Client: Which part of the target does the binder cover? The target is a DUF2635 domain-containing protein from Desulfovibrionales, and the binder is a nanobody.

Consultant: Mostly one face of a helix, where A58, A61, L62, I65 and A66 form a greasy strip. Acidic E59 and basic K64 flank it, E69 lies at the end of the chain, and a loop with E27 and H28 sits alongside. The nanobody reaches this surface with its three variable loops, CDR1 to CDR3, and some framework residues. Everything said here about binding comes from computed structure models, not from experiments.

Client: These are the sequences, with residues numbered sequentially along each chain.

Target: MAQNTLYLKPAKGRVVRDPRDGKALPEHGKPVLATSYWTRRLRDGDVEKTTAQAVKKAEDALAKIAKEE

Starting binder, the first reference: QVQLQESGGGLVQPGGSLRLSCAASGSTSSINAMGWYRQTPGNQRELVATILSDYRRIYADSLKGRFTISRENAENTVYLQMNSLKPEDTAIYYCKYYSISAAGEITPYWGQGTQVTVSS

Client: What consequence does the A33L and S53K pair have for the binding of the binder to the target?

Consultant: Binding is predicted to become weaker, so the reference stays. In the reference, A33 in CDR1 rests against the target's I65, while S53 in CDR2 only grazes E27 and L62. The variant has no reliable modelled pose, so its new contacts can't be read. Both side chains are bulkier than the ones they replace, and crowding is a possible reason, but the pair can't be separated.

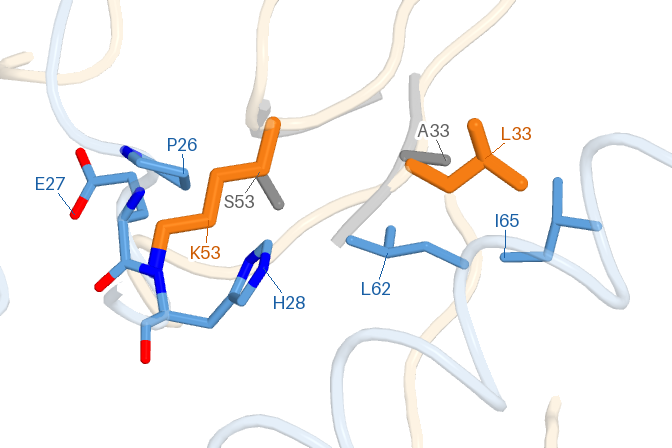
A33L and S53K laid onto the earlier design's pose, with old side chains in gray, new ones in orange and target residues P26, E27, H28, L62 and I65 in blue. Each close-up shows one of several predicted models, with close polar atoms joined by dashes; the description keeps to bonds found in a majority of the models.

Client: How does the T50L, D54R and G104N variant stack up against the reference?

Consultant: Behind it, by prediction, and the reference is kept. T50 in CDR2 hydrogen-bonds to the target's E69, which a leucine side chain cannot do; that may contribute. D54, also in CDR2, sits near E59, a like charge, so arginine might have been expected to suit the spot. G104 in CDR3 touches A61 only lightly. With no dependable pose, the three effects stay tangled.

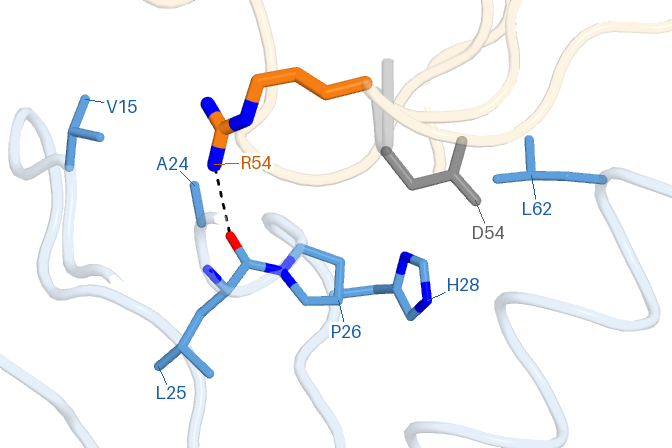
D54R, shown with target residues V15, A24, L25, P26, H28 and L62.

Client: Statement: S30M would impair recognition of the target. True?

Consultant: True, recognition is predicted to be impaired, and the reference is unchanged. S30 in CDR1 lies at the edge, just brushing the target's E27. Methionine is longer and greasier, but the model doesn't place it with confidence, so the contacts don't explain the loss.

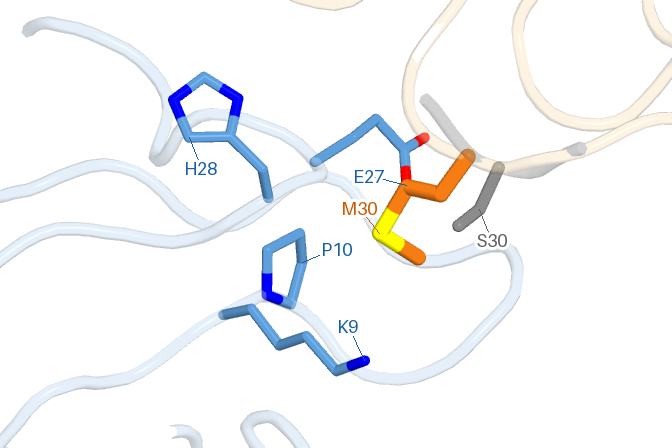
S30M laid onto the earlier design's pose, with target residues K9, P10, E27 and H28.

Client: Does the T28D, Y98L and G104A variant still hold onto the target as well as before?

Consultant: No, it is predicted to hold on less well, so it isn't carried forward. Y98 in CDR3 lies on I65 and hydrogen-bonds to E69. Leucine can cover I65 but can't make that bond, a possible cost in this setting. T28 in CDR1 has no steady contact, and G104 only skims A61. No trustworthy pose emerges, and no single substitution can be blamed.

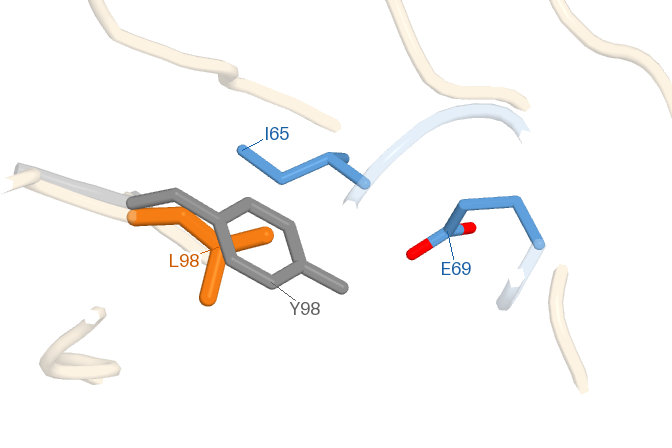
Y98L laid onto the earlier design's pose, with target residues I65 and E69.

Client: Is I106P bad news for the binding of the binder?

Consultant: Yes, the prediction is bad news, and the reference stands. I106 in CDR3 leans on the target's K64 and I65. Proline is smaller and stiffens the backbone, so the loop may no longer present itself in the same way. That is an inference, since the variant's pose is unreliable.

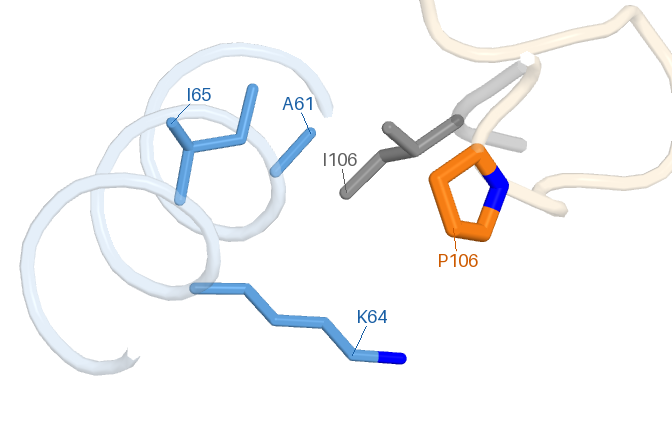
I106P laid onto the earlier design's pose, with target residues A61, K64 and I65.

Client: Would R56N hurt how this binder sticks to the target?

Consultant: No, likely no real effect, according to the models; the reference is retained. R56 in CDR2 makes only glancing contact with E59 and L62, and N56 has no steady contact at all. The pose shifts, and D54 no longer sits close to the like-charged E59. Little was resting on the arginine, which probably explains the small effect.

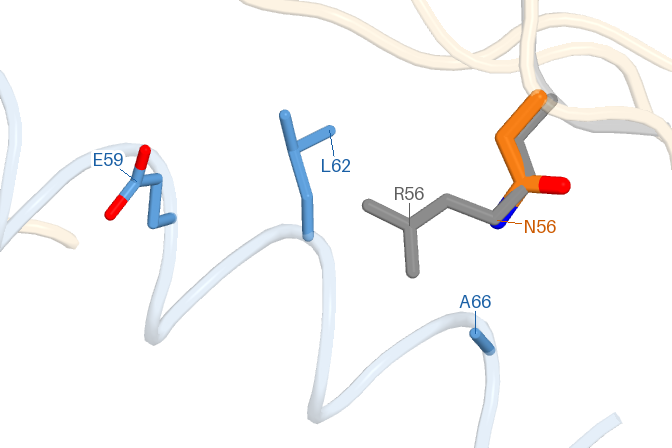
R56N, with target residues E59, L62 and A66.

Client: And at the same position, what consequence does R56K have for binding?

Consultant: None; binding is predicted to be unchanged, and the reference remains. K56 lightly touches A66 instead of E59 and L62. The pose shifts here too, again separating D54 from E59. As with asparagine, a side chain with so little contact seems easy to exchange.

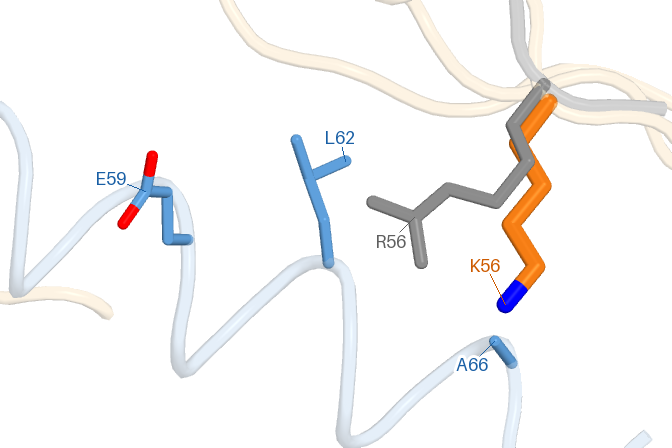
R56K, with target residues E59, L62 and A66.

Client: How does the I100L and G104A variant compare with the reference?

Consultant: It falls behind in the predictions, so the reference holds. I100 in CDR3 is well buried against A61, L62 and I65, while G104 barely meets A61. Leucine is just as greasy as isoleucine but branches differently, and alanine adds a little bulk. Without a confident pose, the contacts don't show which change matters.

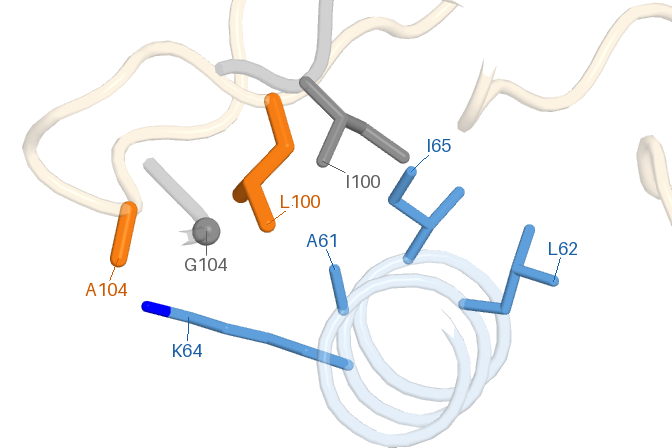
I100L and G104A, with target residues A61, L62, K64 and I65.

Client: Statement: I106L would impair recognition of the target. True?

Consultant: Not true; recognition is predicted to stay steady, though the reference isn't replaced. L106 keeps K64 and I65 and adds E68. As the pose shifts, Y98 also reaches E68 and the backbone of G104 hydrogen-bonds to K64, but L47 lets go of E69 and I100 lets go of L62. Gains and losses seem to offset each other, with a greasy side chain kept at 106.

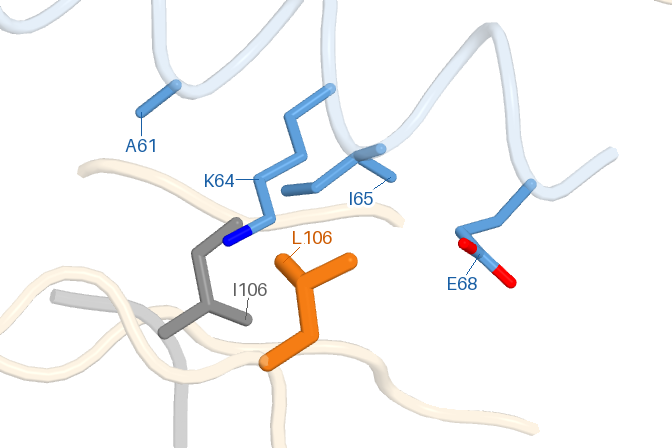
I106L, with target residues A61, K64, I65 and E68.

Client: Does the I58K variant still hold on as well as before?

Consultant: Yes, just as well, by prediction, and the reference stays in place. I58 in CDR2 lies over A66 and E69. K58 stays against E69 and its side chain hydrogen-bonds to the backbone of A66, in a somewhat shifted pose. A positive charge beside acidic E69 plausibly makes up for the lost greasy contact.

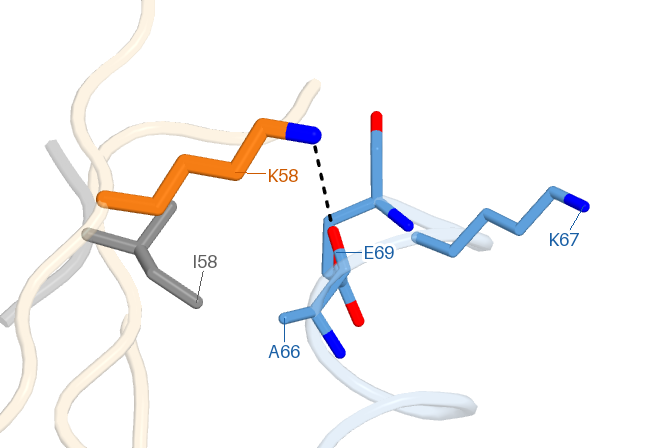
I58K, with target residues A66, K67 and E69.

Client: Is the N32D and I58D pair bad news for binding?

Consultant: Yes, it is predicted to be bad news, and the reference is kept. D58 would bring a negative charge towards E69, where like charges should repel, a plausible reason. But N32 in CDR1, which brushes L62, changes as well, and the pose is too uncertain to divide the blame.

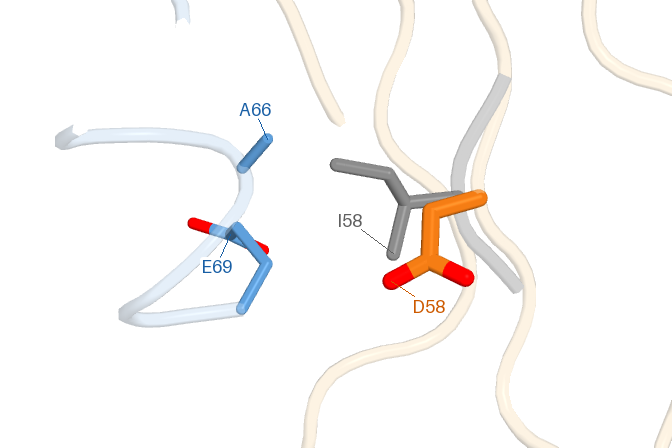
I58D laid onto the earlier design's pose, with target residues A66 and E69.

Client: Would N32L hurt how this binder sticks to the target?

Consultant: No, it should help, and by a large predicted margin. This variant becomes the new reference. N32 only brushed L62, whereas L32 settles against A58 and I65, greasy meeting greasy. The pose shifts: S53 now hydrogen-bonds to H28 and, backbone to backbone, with E27, and Y55 rests on A24. I100 gives up A61 and L62, a loss the new contacts appear to outweigh.

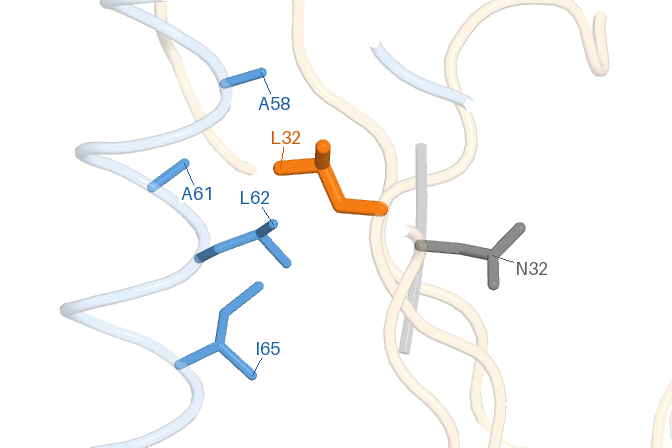
N32L, with target residues A58, A61, L62 and I65.

Client: On that new reference, what consequence does the L52K and D54E pair have for binding?

Consultant: Binding is predicted to become much weaker, so the N32L design remains the reference. L52 in CDR2 covers the target's L62, and D54 now lies against P26. Lysine would put a charge on a greasy spot, a likely cost. Glutamate keeps the charge of D54 but is longer. The variant's pose isn't dependable, and the two can't be told apart.

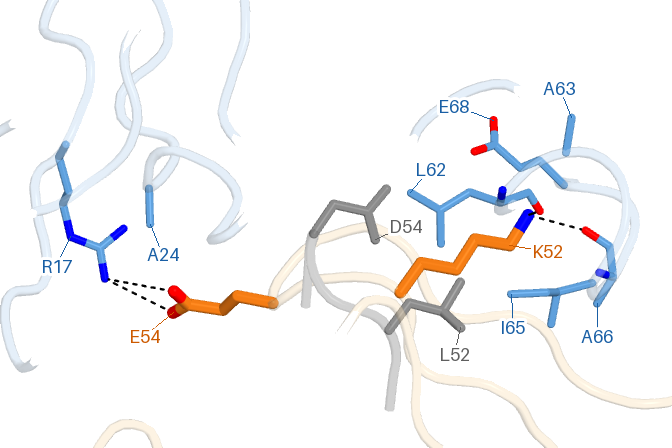
L52K and D54E, with target residues R17, A24, L62, A63, I65, A66 and E68.

Client: How does the L32Q and Y98F variant stack up against the reference?

Consultant: Far behind it, in the predictions, and the reference stays. Q32 merely skims H28, A58 and L62, where L32 sat firmly on A58 and I65. F98 keeps I65 but, lacking tyrosine's hydroxyl, loses the hydrogen bond to E69. Y55 also loses one to E27. Polar glutamine suits the greasy strip poorly, a likely factor, though the pair shares the result.

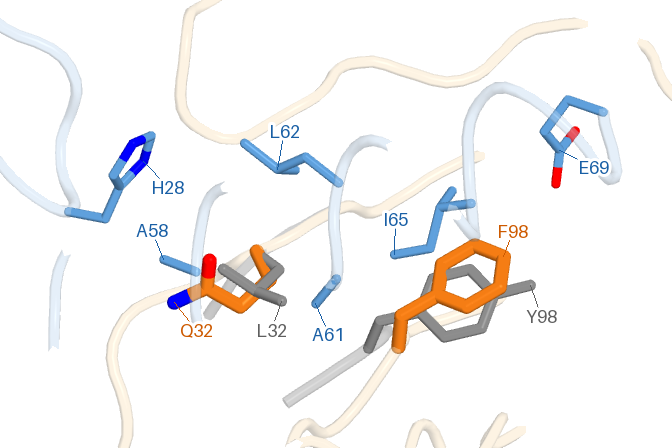
L32Q and Y98F, with target residues H28, A58, A61, L62, I65 and E69.

Client: Statement: L52I would impair recognition of the target. True?

Consultant: True, recognition is predicted to be impaired, and severely; the reference is unchanged. This substitution stands alone, so the result belongs to it. Isoleucine is as greasy as leucine and the same size, so only the side chain's shape differs. The position over L62 may be sensitive to shape, but the pose is unreliable and the contacts don't settle it.

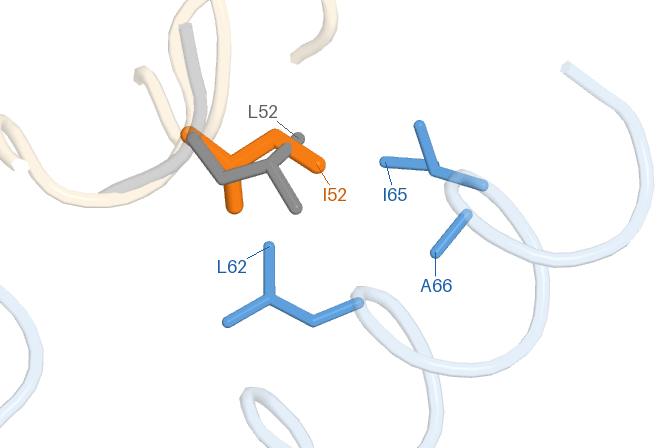
L52I laid onto the earlier design's pose, with target residues L62, I65 and A66.

Client: Does the T28I and S30M variant still hold onto the target as well as before?

Consultant: Yes, and even better, by prediction, so it becomes the new reference. M30 now lies against E27 and H28, while I28 has no steady contact. There are losses: A33 and I106 leave I65, and Y98 no longer bonds to E69. S30M alone was predicted to weaken the starting design, so either the altered background or T28I matters; which one is unresolved.

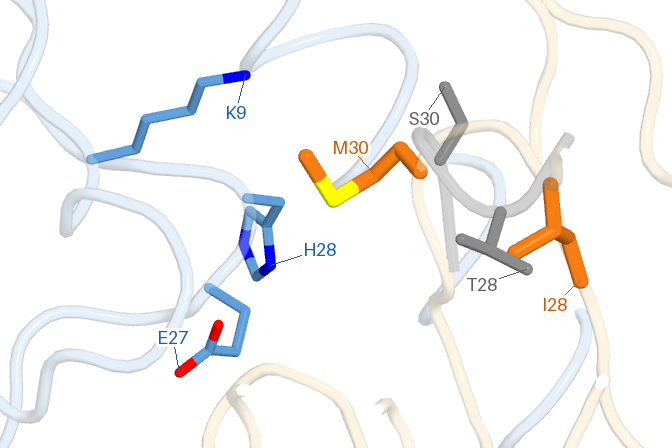
S30M and T28I, with target residues K9, E27 and H28.

Client: Is the M34R, Y98L and G104V variant bad news for binding?

Consultant: No, the prediction is good news, and this variant is the new reference. V104 covers Q53, A54 and K57, where G104 only touched K57, and its backbone hydrogen-bonds to K57. L98 keeps I65, and R34 in CDR1 grazes E27. Elsewhere, L52 reaches I65, S53 rests on H28, and Y55's side chain bonds to the backbone of L25. L32 leaves A61 and I65, and Y37 loses E69. Valine's added greasy surface may help, but the three changes came together.

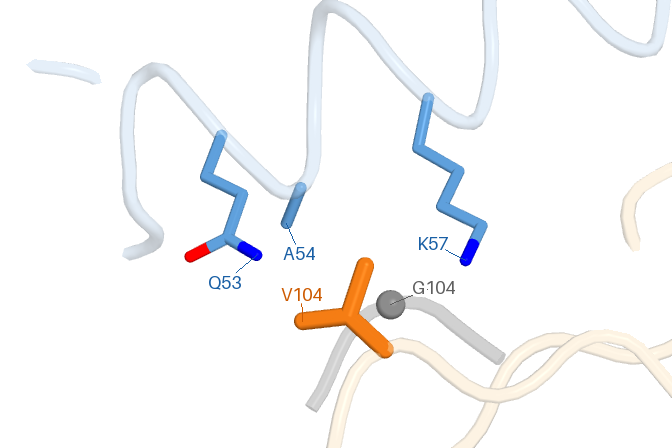
G104V, with the old binder laid onto the new pose and target residues Q53, A54 and K57.

Client: Would Y55E, L98Y and V104G together hurt how this binder sticks to the target?

Consultant: Yes, they're predicted to hurt, and the reference stays. Y55 in CDR2 touches A24, L25 and E27 and bonds to L25's backbone; E55 keeps none of this. G104 falls back to grazing K57, while Y98 still covers I65. L32 regains A61 and I65 and M30 reaches K9, but L52 loses I65, S53 loses H28 and I106 loses K57. Glutamate near acidic E27 is a plausible problem, though not an isolated one.

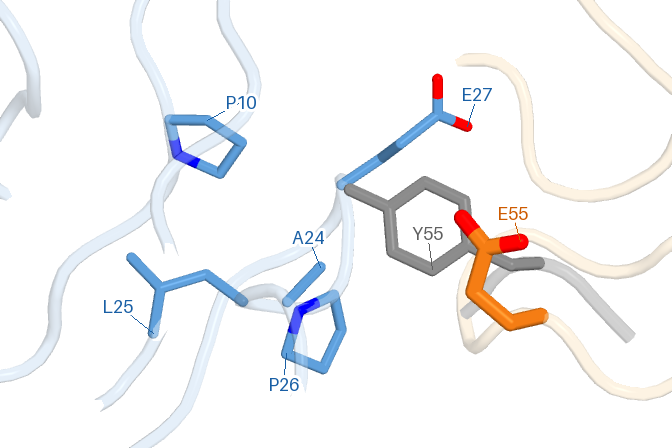
Y55E, with target residues P10, A24, L25, P26 and E27.

Client: Which design is the overall best, then?

Consultant: The M34R, Y98L and G104V variant, which also carries N32L, T28I and S30M. It is predicted to bind far better than the starting design.

Final binder: QVQLQESGGGLVQPGGSLRLSCAASGSISMILARGWYRQTPGNQRELVATILSDYRRIYADSLKGRFTISRENAENTVYLQMNSLKPEDTAIYYCKYLSISAAVEITPYWGQGTQVTVSS

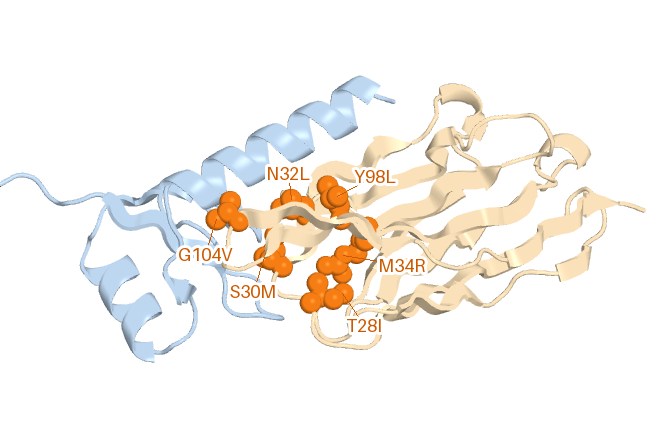
The whole final complex, with the target in pale blue, the binder in pale orange, and the side chains that differ from the start as orange spheres.

Client: What does this target want from a binder?

Consultant: The predictions favor greasy side chains over the helix. Position 32 has the clearest case: leucine alone brought a large gain, while aspartate and glutamine appeared only in losing pairs. Position 52 favors leucine specifically, since even isoleucine did badly. At 98, both tyrosine and leucine cover I65, and the better choice is unsettled. Position 106 accepts isoleucine or leucine, but not proline.

Around the loop with E27 and H28, keep Y55 and S53, whose contacts there are extensive; their replacements were only tested alongside other changes. Methionine at 30 depends on its setting. Valine at 104 looks promising against Q53, A54 and K57, but its share of the gain is unproven.

Near E69, position 58 takes isoleucine or lysine, while aspartate is best avoided, with some doubt because it was paired. Position 56 matters little. In short, avoid polar groups on the greasy strip and extra negative charge beside E27 or E69.